# Mutations in a nanobody against a putative HicB protein

The target was a putative bacterial HicB protein, possibly a single domain of it.

Target sequence: MIYKGYEAVIEYDEEDQILVGRVINTKDIIVFDGLSVDEIKQSFHQVIDEYLADCQQFNKTPSQMTSNQLT

Starting nanobody, numbered sequentially along the chain: QVQLVETGGGLVQAGGSLRLSCAASGNTSRIKLMGWYRQAPGKQRELVAAITRRGGAVYADSVQGRFTISRDNAKNAVYLQMNSLTPEDTAVYFCNARDTLIILLGVDEDYWGQGTQVTVSS

Structure prediction before any mutation:
């Protein structure tokens, strides 16, 4: 799942019956969840927009990496 | 203001289990993310696990499959069940609460507990 160049992986949490997302191509930690595919897609877009706004507010350059550059 | 109180740390033999508890009090309505961090002597503090209000959880790779984070919304509490402990898990464990789902490294705008020592002997 990709939005504005950020990539997330989605996992199903069977105990809580919820979809959980985490961004994998940043050093910062970004998590989100949703009860459906549509909801978790909206949550992903919202949390990325909030991340970029937070970076601007704190004068921090948004982190973005590819997994190949982490070897 | 939010206050966090950790309990449940201690000494355990390798292969053993511990359950940490963290209770939040004060103005908790804005808390979106709670979690556990740990800091071993001479190392930087690292994320262990974090959980959203709805139970969405993330784990550090080093603890995936051994640790389980859970929450009790009625008590504003989170728990860390630590299984299959090794001496490498020895650290001070800190409860953390944030009013955002985002952890910006190097930005200190969250609430921390005092820490609880976990010691795993071989």
């Amino acid at each position: 799942m990709i939005y504005k160049g950020y990539e997330a992986v989605i996992e199903y949490d069977e105990e809580d019956q919820i979809l959980v997302g985490r961004v994998i191509n940043t050093k910062d930690i970004i998590v989100f969840d949703g009860l459906s595919v549509d909801e978790i897609k909206q949550s992903f877009h919202q949390v990325i927009d909030e991340y970029l706004a937070d970076c601007q507010q704190f004068n921090k350059t948004p982190s973005q990496m590819t997994s190949n550059q982490l070897t | 203001q939010v206050q966090l109180v950790e309990t449940g740390g201690g000494l355990v033999q390798a292969g053993g289990s511990l359950r940490l508890s963290c209770a939040a009090s004060g103005n908790t309505s804005r808390i979106k993310l709670m979690g556990w961090y740990r800091q071993a002597p001479g190392k930087q503090r690292e994320l262990v696990a974090a959980i959203t209000r709805r139970g969405g959880a993330v784990y550090a790779d080093s603890v995936q499959g051994r640790f389980t984070i859970s929450r009790d919304n009625a008590k504003n509490a989170v728990y860390l069940q630590m299984n299959s402990l090794t001496p490498e898990d020895t650290a001070v464990y800190f409860c953390n609460a944030r009013d955002t789902l985002i952890i910006l490294l190097g930005v200190d705008e969250d609430y921390w507990g005092q820490g609880t020592q976990v010691t795993v002997s071989s």

All structures and effects on binding are a model's predictions, and none was measured.

## 1. p.Gly56Lys + p.Leu101Ile

The pair p.Gly56Lys + p.Leu101Ile gave a worse predicted binder than the starting baseline. Gly56 in CDR2 had grazed target Ile18 and Val20, while Leu101 in CDR3 had packed against target Val31 and formed a backbone hydrogen bond with it. The candidate could not be placed reliably, leaving the cause unclear.

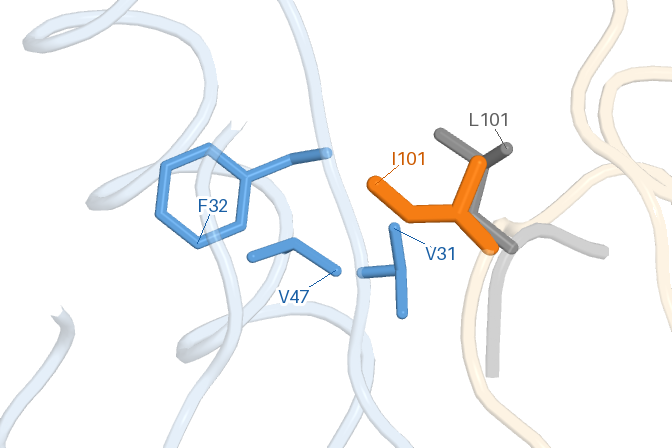
Mutation p.Leu101Ile near target Val31, Phe32 and Val47, with the old side chain gray, the new one orange and target residues blue. Each close-up shows one of several predicted models, with close polar atoms joined by dashes; some don't hold up in repeat predictions, and the text doesn't count them.

## 2. p.Arg54Ile

With p.Arg54Ile in CDR2, no net effect on binding was predicted. Arginine had formed salt bridges with target Asp33 and Glu39. Isoleucine lost these but packed against target Ile18 and Asp33, while binder Leu104 reached target Phe58. Packing may have offset the lost charge pairing. The baseline stood.

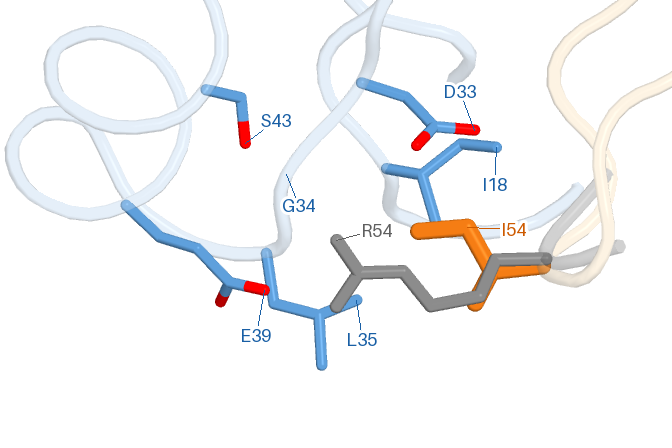
Mutation p.Arg54Ile near target Ile18, Asp33 and Glu39.

## 3. p.Leu105Phe

After p.Leu105Phe, the modelled interface was plausibly as stable as before, and the baseline was kept. This CDR3 leucine had touched target Lys27, its backbone hydrogen-bonding to target Asp28 and Lys60. Such bonds need no particular side chain, which might explain the tolerance, although the candidate's placement was uncertain.

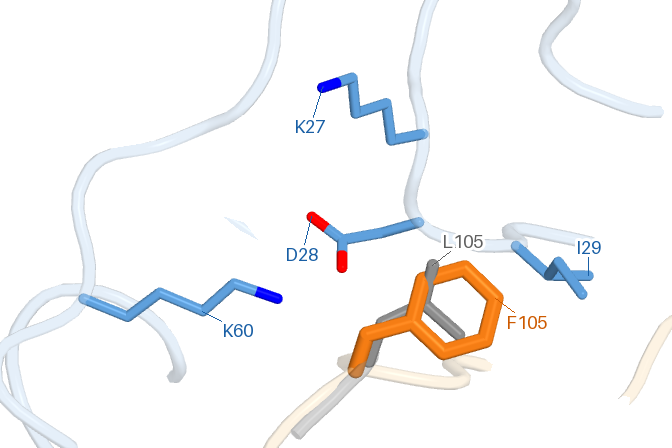
Mutation p.Leu105Phe near target Lys27, Asp28 and Lys60.

## 4. p.Thr52Arg + p.Arg54Tyr

Against the baseline, p.Thr52Arg + p.Arg54Tyr was predicted to be equivalent and was not adopted. Both CDR2 residues had engaged target Asp33, threonine by a hydrogen bond and arginine by a salt bridge. Without a dependable model, it remained unknown whether the relocated positive charge compensated.

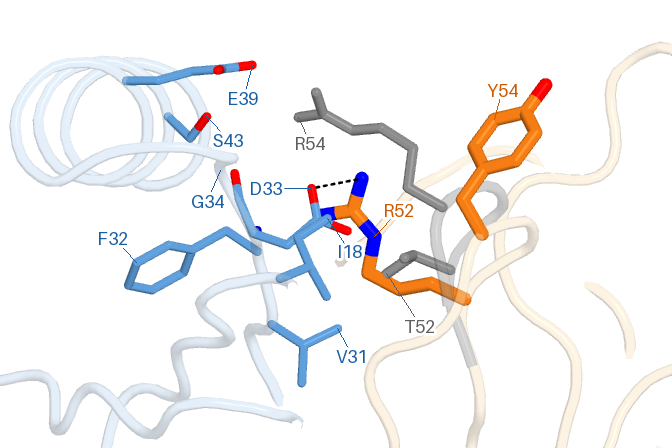
Mutations p.Thr52Arg + p.Arg54Tyr near target Ile18, Asp33 and Glu39.

## 5. p.Gly56Thr + p.Ile102Thr

The pair p.Gly56Thr + p.Ile102Thr left predicted binding, and the baseline, unchanged. Thr56 packed against target Val20 and hydrogen-bonded to target Asp33. In CDR3, the smaller Thr102 retained target Ile30 and Tyr51 but lost isoleucine's reach to Val47 and Glu50. A gain in one loop may have cancelled a loss in the other.

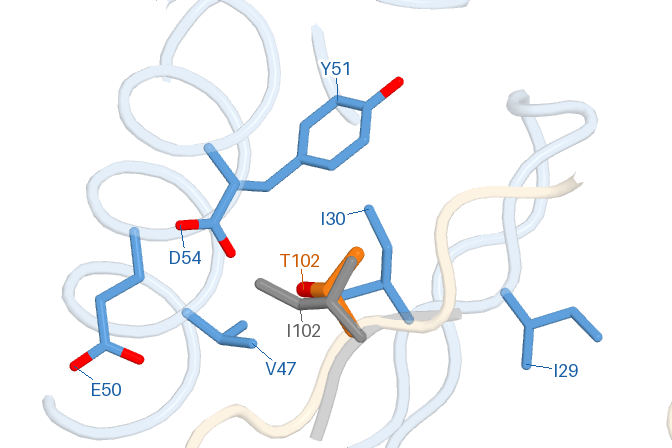
Mutation p.Ile102Thr near target Ile30, Val47, Glu50 and Tyr51.

## 6. p.Leu105His + p.Glu109Val

The binder was changed by p.Leu105His + p.Glu109Val, with no net effect on computed binding. In CDR3, Leu105 had rested against target Lys27 and Glu109 against target Phe58. The new contacts could not be established, so tolerance at these sites remained tentative. Neither mutation was retained.

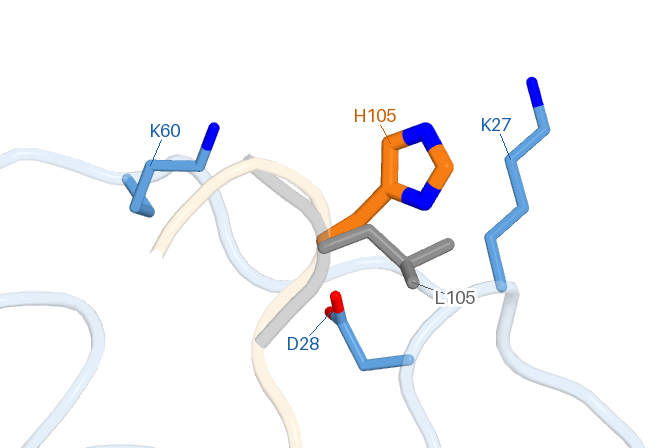
Mutation p.Leu105His near target Lys27, Asp28 and Lys60.

## 7. p.Gly56Ala + p.Glu109Gln

After p.Gly56Ala + p.Glu109Gln, the modelled interface was plausibly far more stable, and this became the baseline. Alanine's methyl group packed against target Val20 and Asp33, where glycine had made little contact. Gln109 still touched target Phe58 but shed a negative charge, perhaps an advantage against this acidic protein.

Elsewhere, binder Lys32, Thr100 and Leu104 engaged target Glu50, Asp54 and Phe58, respectively, while binder Leu101 lost its backbone bond to target Val31. Neither mutation could be credited alone.

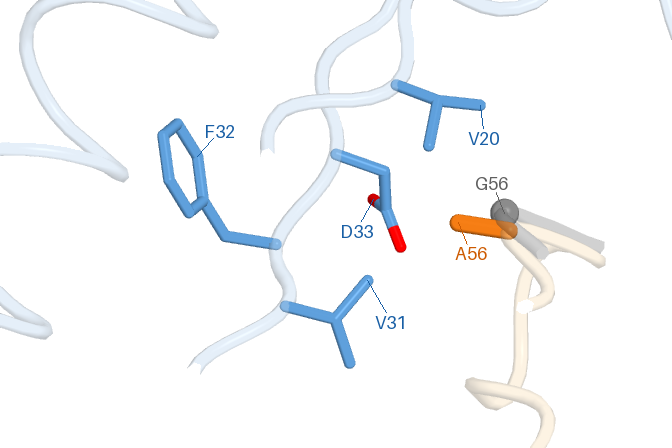
Mutation p.Gly56Ala near target Val20 and Asp33.

## 8. p.Ile103Asn

Relative to the new baseline, p.Ile103Asn was predicted to bind far worse. This CDR3 isoleucine had paired its backbone with that of target Ile29, a strand residue, and packed against its side chain. Polar asparagine probably suited that hydrophobic partner poorly and may have disturbed the pairing, though no reliable arrangement emerged.

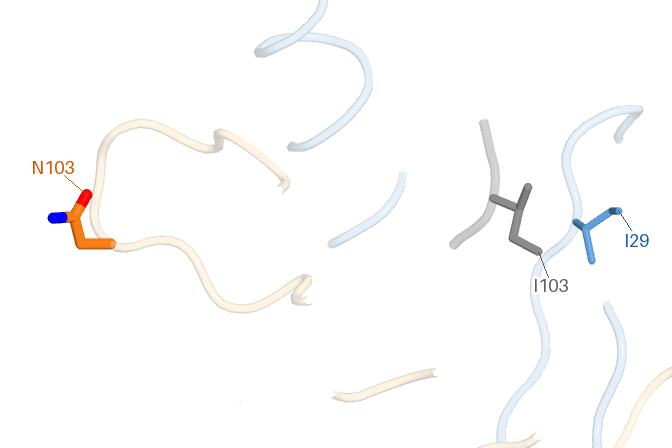
Mutation p.Ile103Asn near target Ile29, with the candidate overlaid on the baseline's pose.

## 9. p.Ala56Val + p.Leu105Tyr

The pair p.Ala56Val + p.Leu105Tyr gave a worse predicted binder and was dropped. Valine added target Ile18 to alanine's contacts, while tyrosine kept the backbone bonds but lost contact with target Lys27. Crowding at binder position 56 was one possibility, but the contacts did not identify the cause.

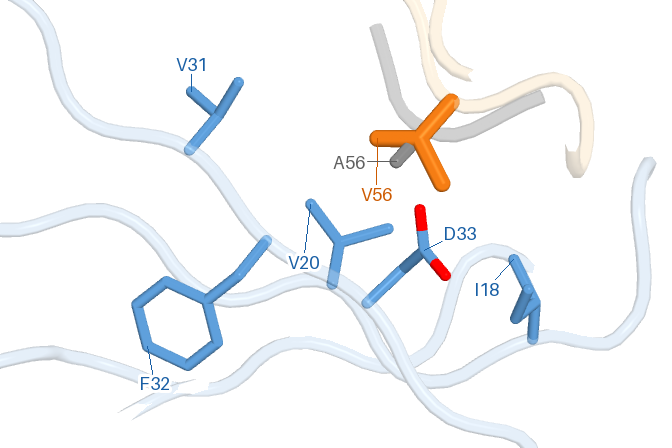
Mutation p.Ala56Val near target Ile18, Val20 and Asp33.

## 10. p.Lys32Arg + p.Leu104Pro

The binder was changed by p.Lys32Arg + p.Leu104Pro, and severe impairment of binding was predicted. Lys32 in CDR1 had paired with target Glu50, and Leu104 in CDR3 had nestled among target Asp28, Tyr51, Asp54, Phe58 and Lys60. Arginine preserves charge whereas proline constrains the backbone, making proline the likelier cause, although the pairing and an unresolved complex left this unproven.

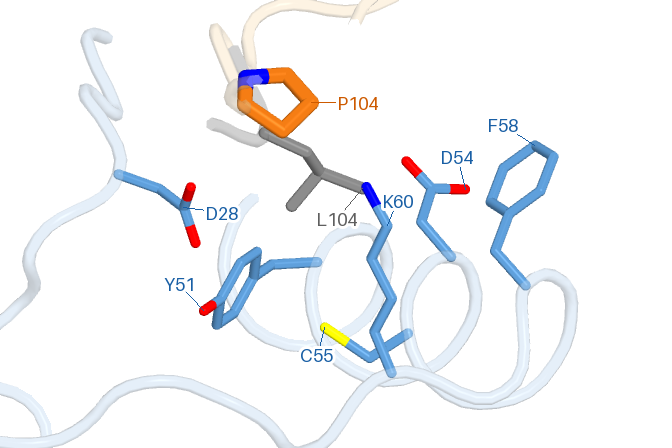
Mutation p.Leu104Pro near target Asp28, Tyr51, Asp54 and Phe58.

## 11. p.Leu105Ile + p.Val107Ile

After p.Leu105Ile + p.Val107Ile, the modelled interface was plausibly more stable, and both CDR3 mutations joined the baseline. Ile105 kept the backbone bonds to target Asp28 and Lys60 but left Lys27. Ile107, like valine, packed against target Phe58. Binder Lys32 and Thr100 lost their polar contacts. The contacts did not explain the gain, though better coverage of the aromatic ring was conceivable.

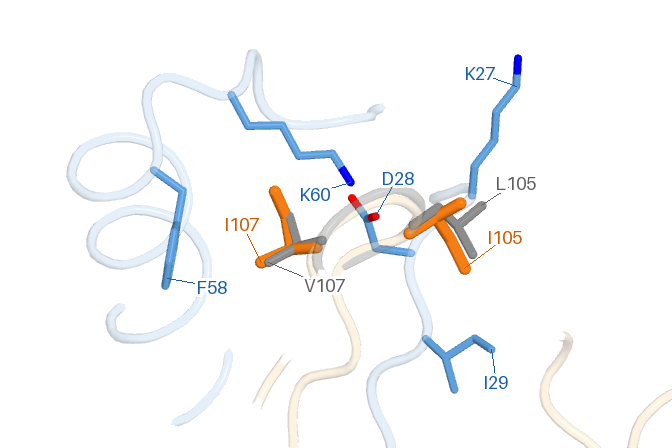
Mutations p.Leu105Ile + p.Val107Ile near target Asp28, Phe58 and Lys60.

## 12. p.Leu104Ser

Compared with that baseline, p.Leu104Ser was predicted to bind far worse. Serine hydrogen-bonded to target Asp28 and Lys60 but gave up leucine's packing against the helical residues Tyr51, Asp54 and Phe58. Binder Ile105 also lost its bond to target Asp28. The new polar contacts apparently could not replace hydrophobic bulk beside the aromatic rings.

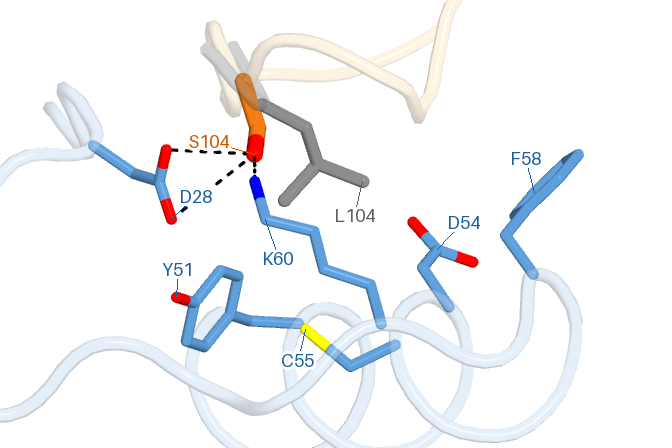
Mutation p.Leu104Ser near target Asp28, Tyr51, Phe58 and Lys60.

## 13. p.Thr52Ile

The mutation p.Thr52Ile gave a worse predicted binder and was set aside. Isoleucine packed against target Phe32 and Asp33 but lacked the hydroxyl that could hydrogen-bond to Asp33. That carboxylate seemed to prefer a donor here, consistent with the earlier tolerance of arginine in a paired mutation.

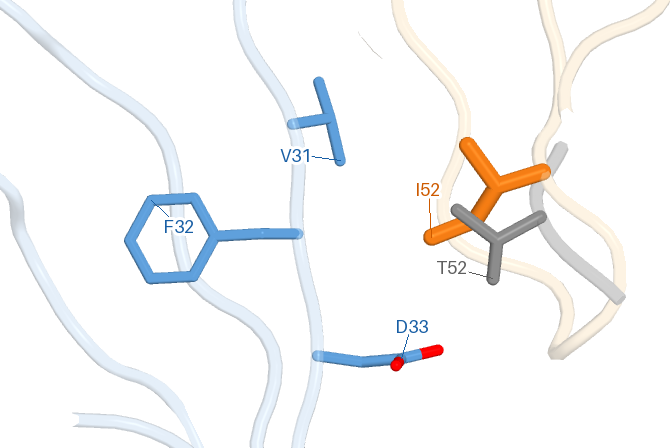
Mutation p.Thr52Ile near target Phe32 and Asp33.

## 14. p.Arg54Tyr + p.Ile102Leu

With p.Arg54Tyr + p.Ile102Leu, a large loss of binding was predicted, and the complex was poorly defined. Arg54 had bridged target Asp33 and Glu39, while Ile102 had fitted among target Ile30, Val47, Glu50 and Tyr51. Earlier tolerance of Tyr54 and of Thr102 hinted that position 102 preferred a β-branched residue, but those candidates had other mutations and another baseline.

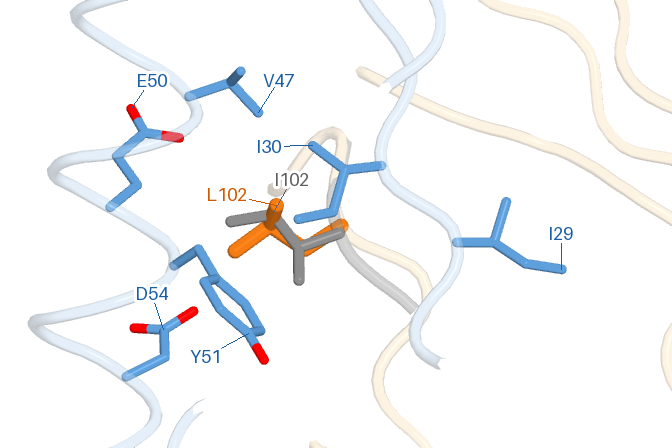
Mutation p.Ile102Leu near target Ile30, Val47, Glu50 and Tyr51.

## 15. p.Gly55Arg + p.Leu101Phe

After p.Gly55Arg + p.Leu101Phe, the modelled interface was plausibly less stable, so the baseline stood. Gly55 in CDR2 had skimmed target Asp13 and Asp16, and arginine touched Asp16 without forming a salt bridge. Phe101 lost leucine's packing against target Phe32 and only brushed nearby hydrophobic residues, suggesting that the ring fitted poorly.

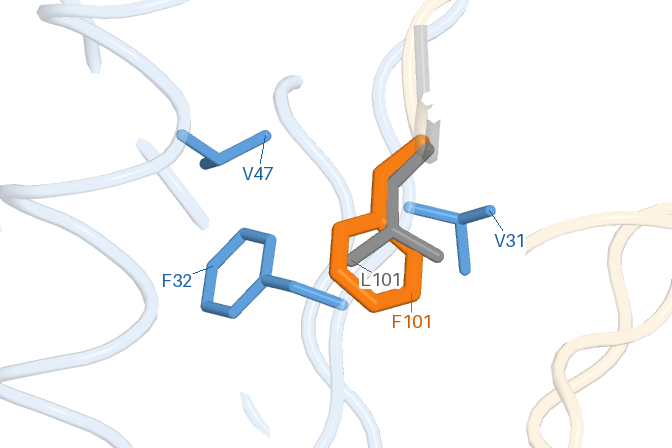
Mutation p.Leu101Phe near target Val31, Phe32 and Val47.

## 16. p.Leu33Ser + p.Arg54His

Against the baseline, p.Leu33Ser + p.Arg54His was predicted to bind far worse, with no clear placement. Leu33 in CDR1 had only grazed target Val31. Histidine, mostly neutral, would hardly reproduce arginine's salt bridges, but their loss had been tolerated before. Serine may instead have weakened support for the binder's own loops.

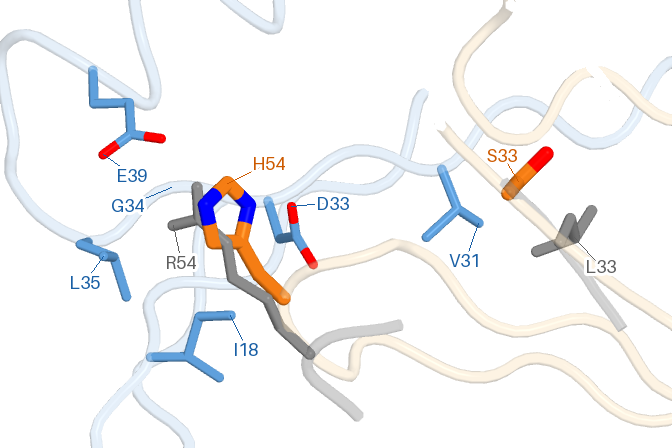
Mutations p.Leu33Ser + p.Arg54His near target Val31, Asp33 and Glu39.

## 17. p.Leu101Gly + p.Ile105Leu

The pair p.Leu101Gly + p.Ile105Leu gave a far worse predicted binder, whose contacts could not be determined. Glycine removed the side chain that had met target Phe32 and probably loosened CDR3. It was the likelier cause, since Leu105 had served in earlier baselines, but it was not tested alone.

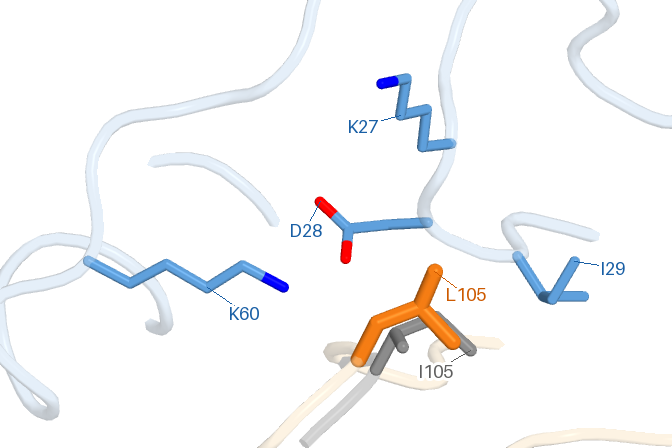
Mutation p.Ile105Leu near target Lys27, Asp28 and Lys60.

## 18. p.Ala57Asp

The binder was changed by p.Ala57Asp, and enhanced binding was predicted, making this the baseline. The CDR2 alanine had made no consistent target contact. Aspartate formed a salt bridge and a backbone hydrogen bond with target Arg22, apparently exploiting a positive site on a largely acidic protein.

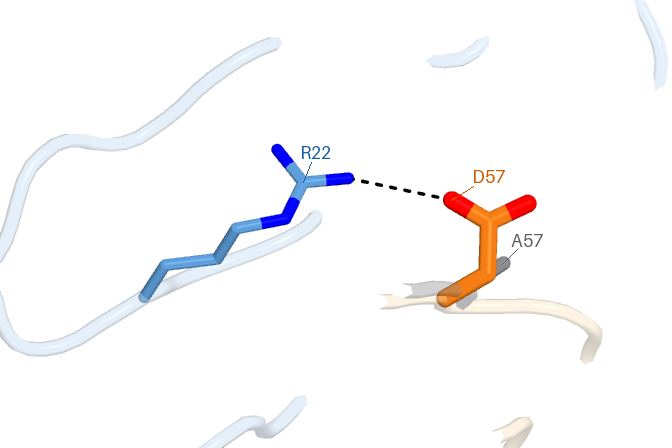
Mutation p.Ala57Asp near target Arg22.

## 19. p.Asp57Glu

After p.Asp57Glu, the modelled interface was plausibly less stable, and aspartate was retained. Glutamate kept the backbone bond to target Arg22 but lost the salt bridge and approached the like-charged target Asp16. Binder framework residue Leu47 also left target Ile29. One extra methylene seemingly carried the charge from attraction toward repulsion.

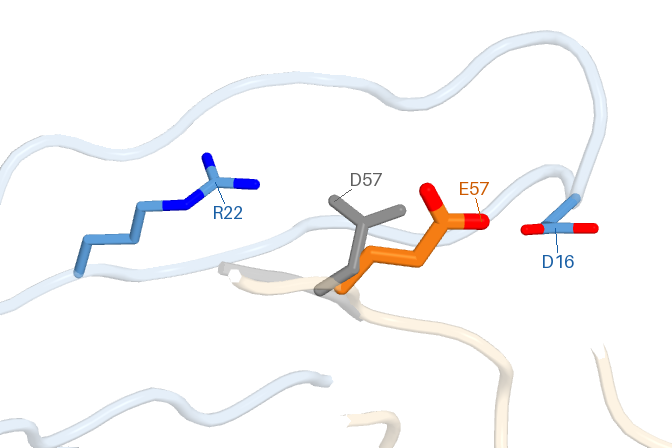
Mutation p.Asp57Glu near target Asp16 and Arg22.

## The resulting design

Candidate 18 was best overall, carrying p.Gly56Ala + p.Ala57Asp + p.Leu105Ile + p.Val107Ile + p.Glu109Gln. It was predicted to bind far better than the starting nanobody, with moderate confidence in the modelled interface.

Final sequence: QVQLVETGGGLVQAGGSLRLSCAASGNTSRIKLMGWYRQAPGKQRELVAAITRRGADVYADSVQGRFTISRDNAKNAVYLQMNSLTPEDTAVYFCNARDTLIILIGIDQDYWGQGTQVTVSS

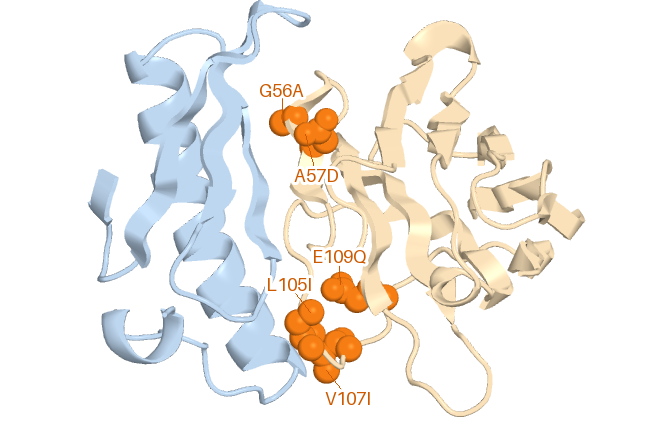
The final complex, with the target pale blue, the binder pale orange and side chains differing from the start as orange spheres.

## What the predictions favored

The clearest predicted requirements were hydrophobic residues in CDR3: Ile103 against target Ile29, and Leu104 against target Tyr51 and Phe58. Paired mutations gave weaker support to Leu101 beside target Phe32, Ile102 between strand and helix, and Ile107 and Gln109 at target Phe58. Binder position 105 bonded through its backbone and appeared more permissive.

In CDR2, the predictions favored a hydrogen-bond donor at 52 for target Asp33, a short acidic side chain at 57 for target Arg22 and, less certainly, a small residue at 56 beside target Val20. The salt bridges of binder Arg54 appeared replaceable by packing.

The predictions argued against polar replacements at binder positions 103 and 104, a purely hydrophobic residue at 52 and a longer acid at 57. Glycine at 101 and proline at 104 were also suspect.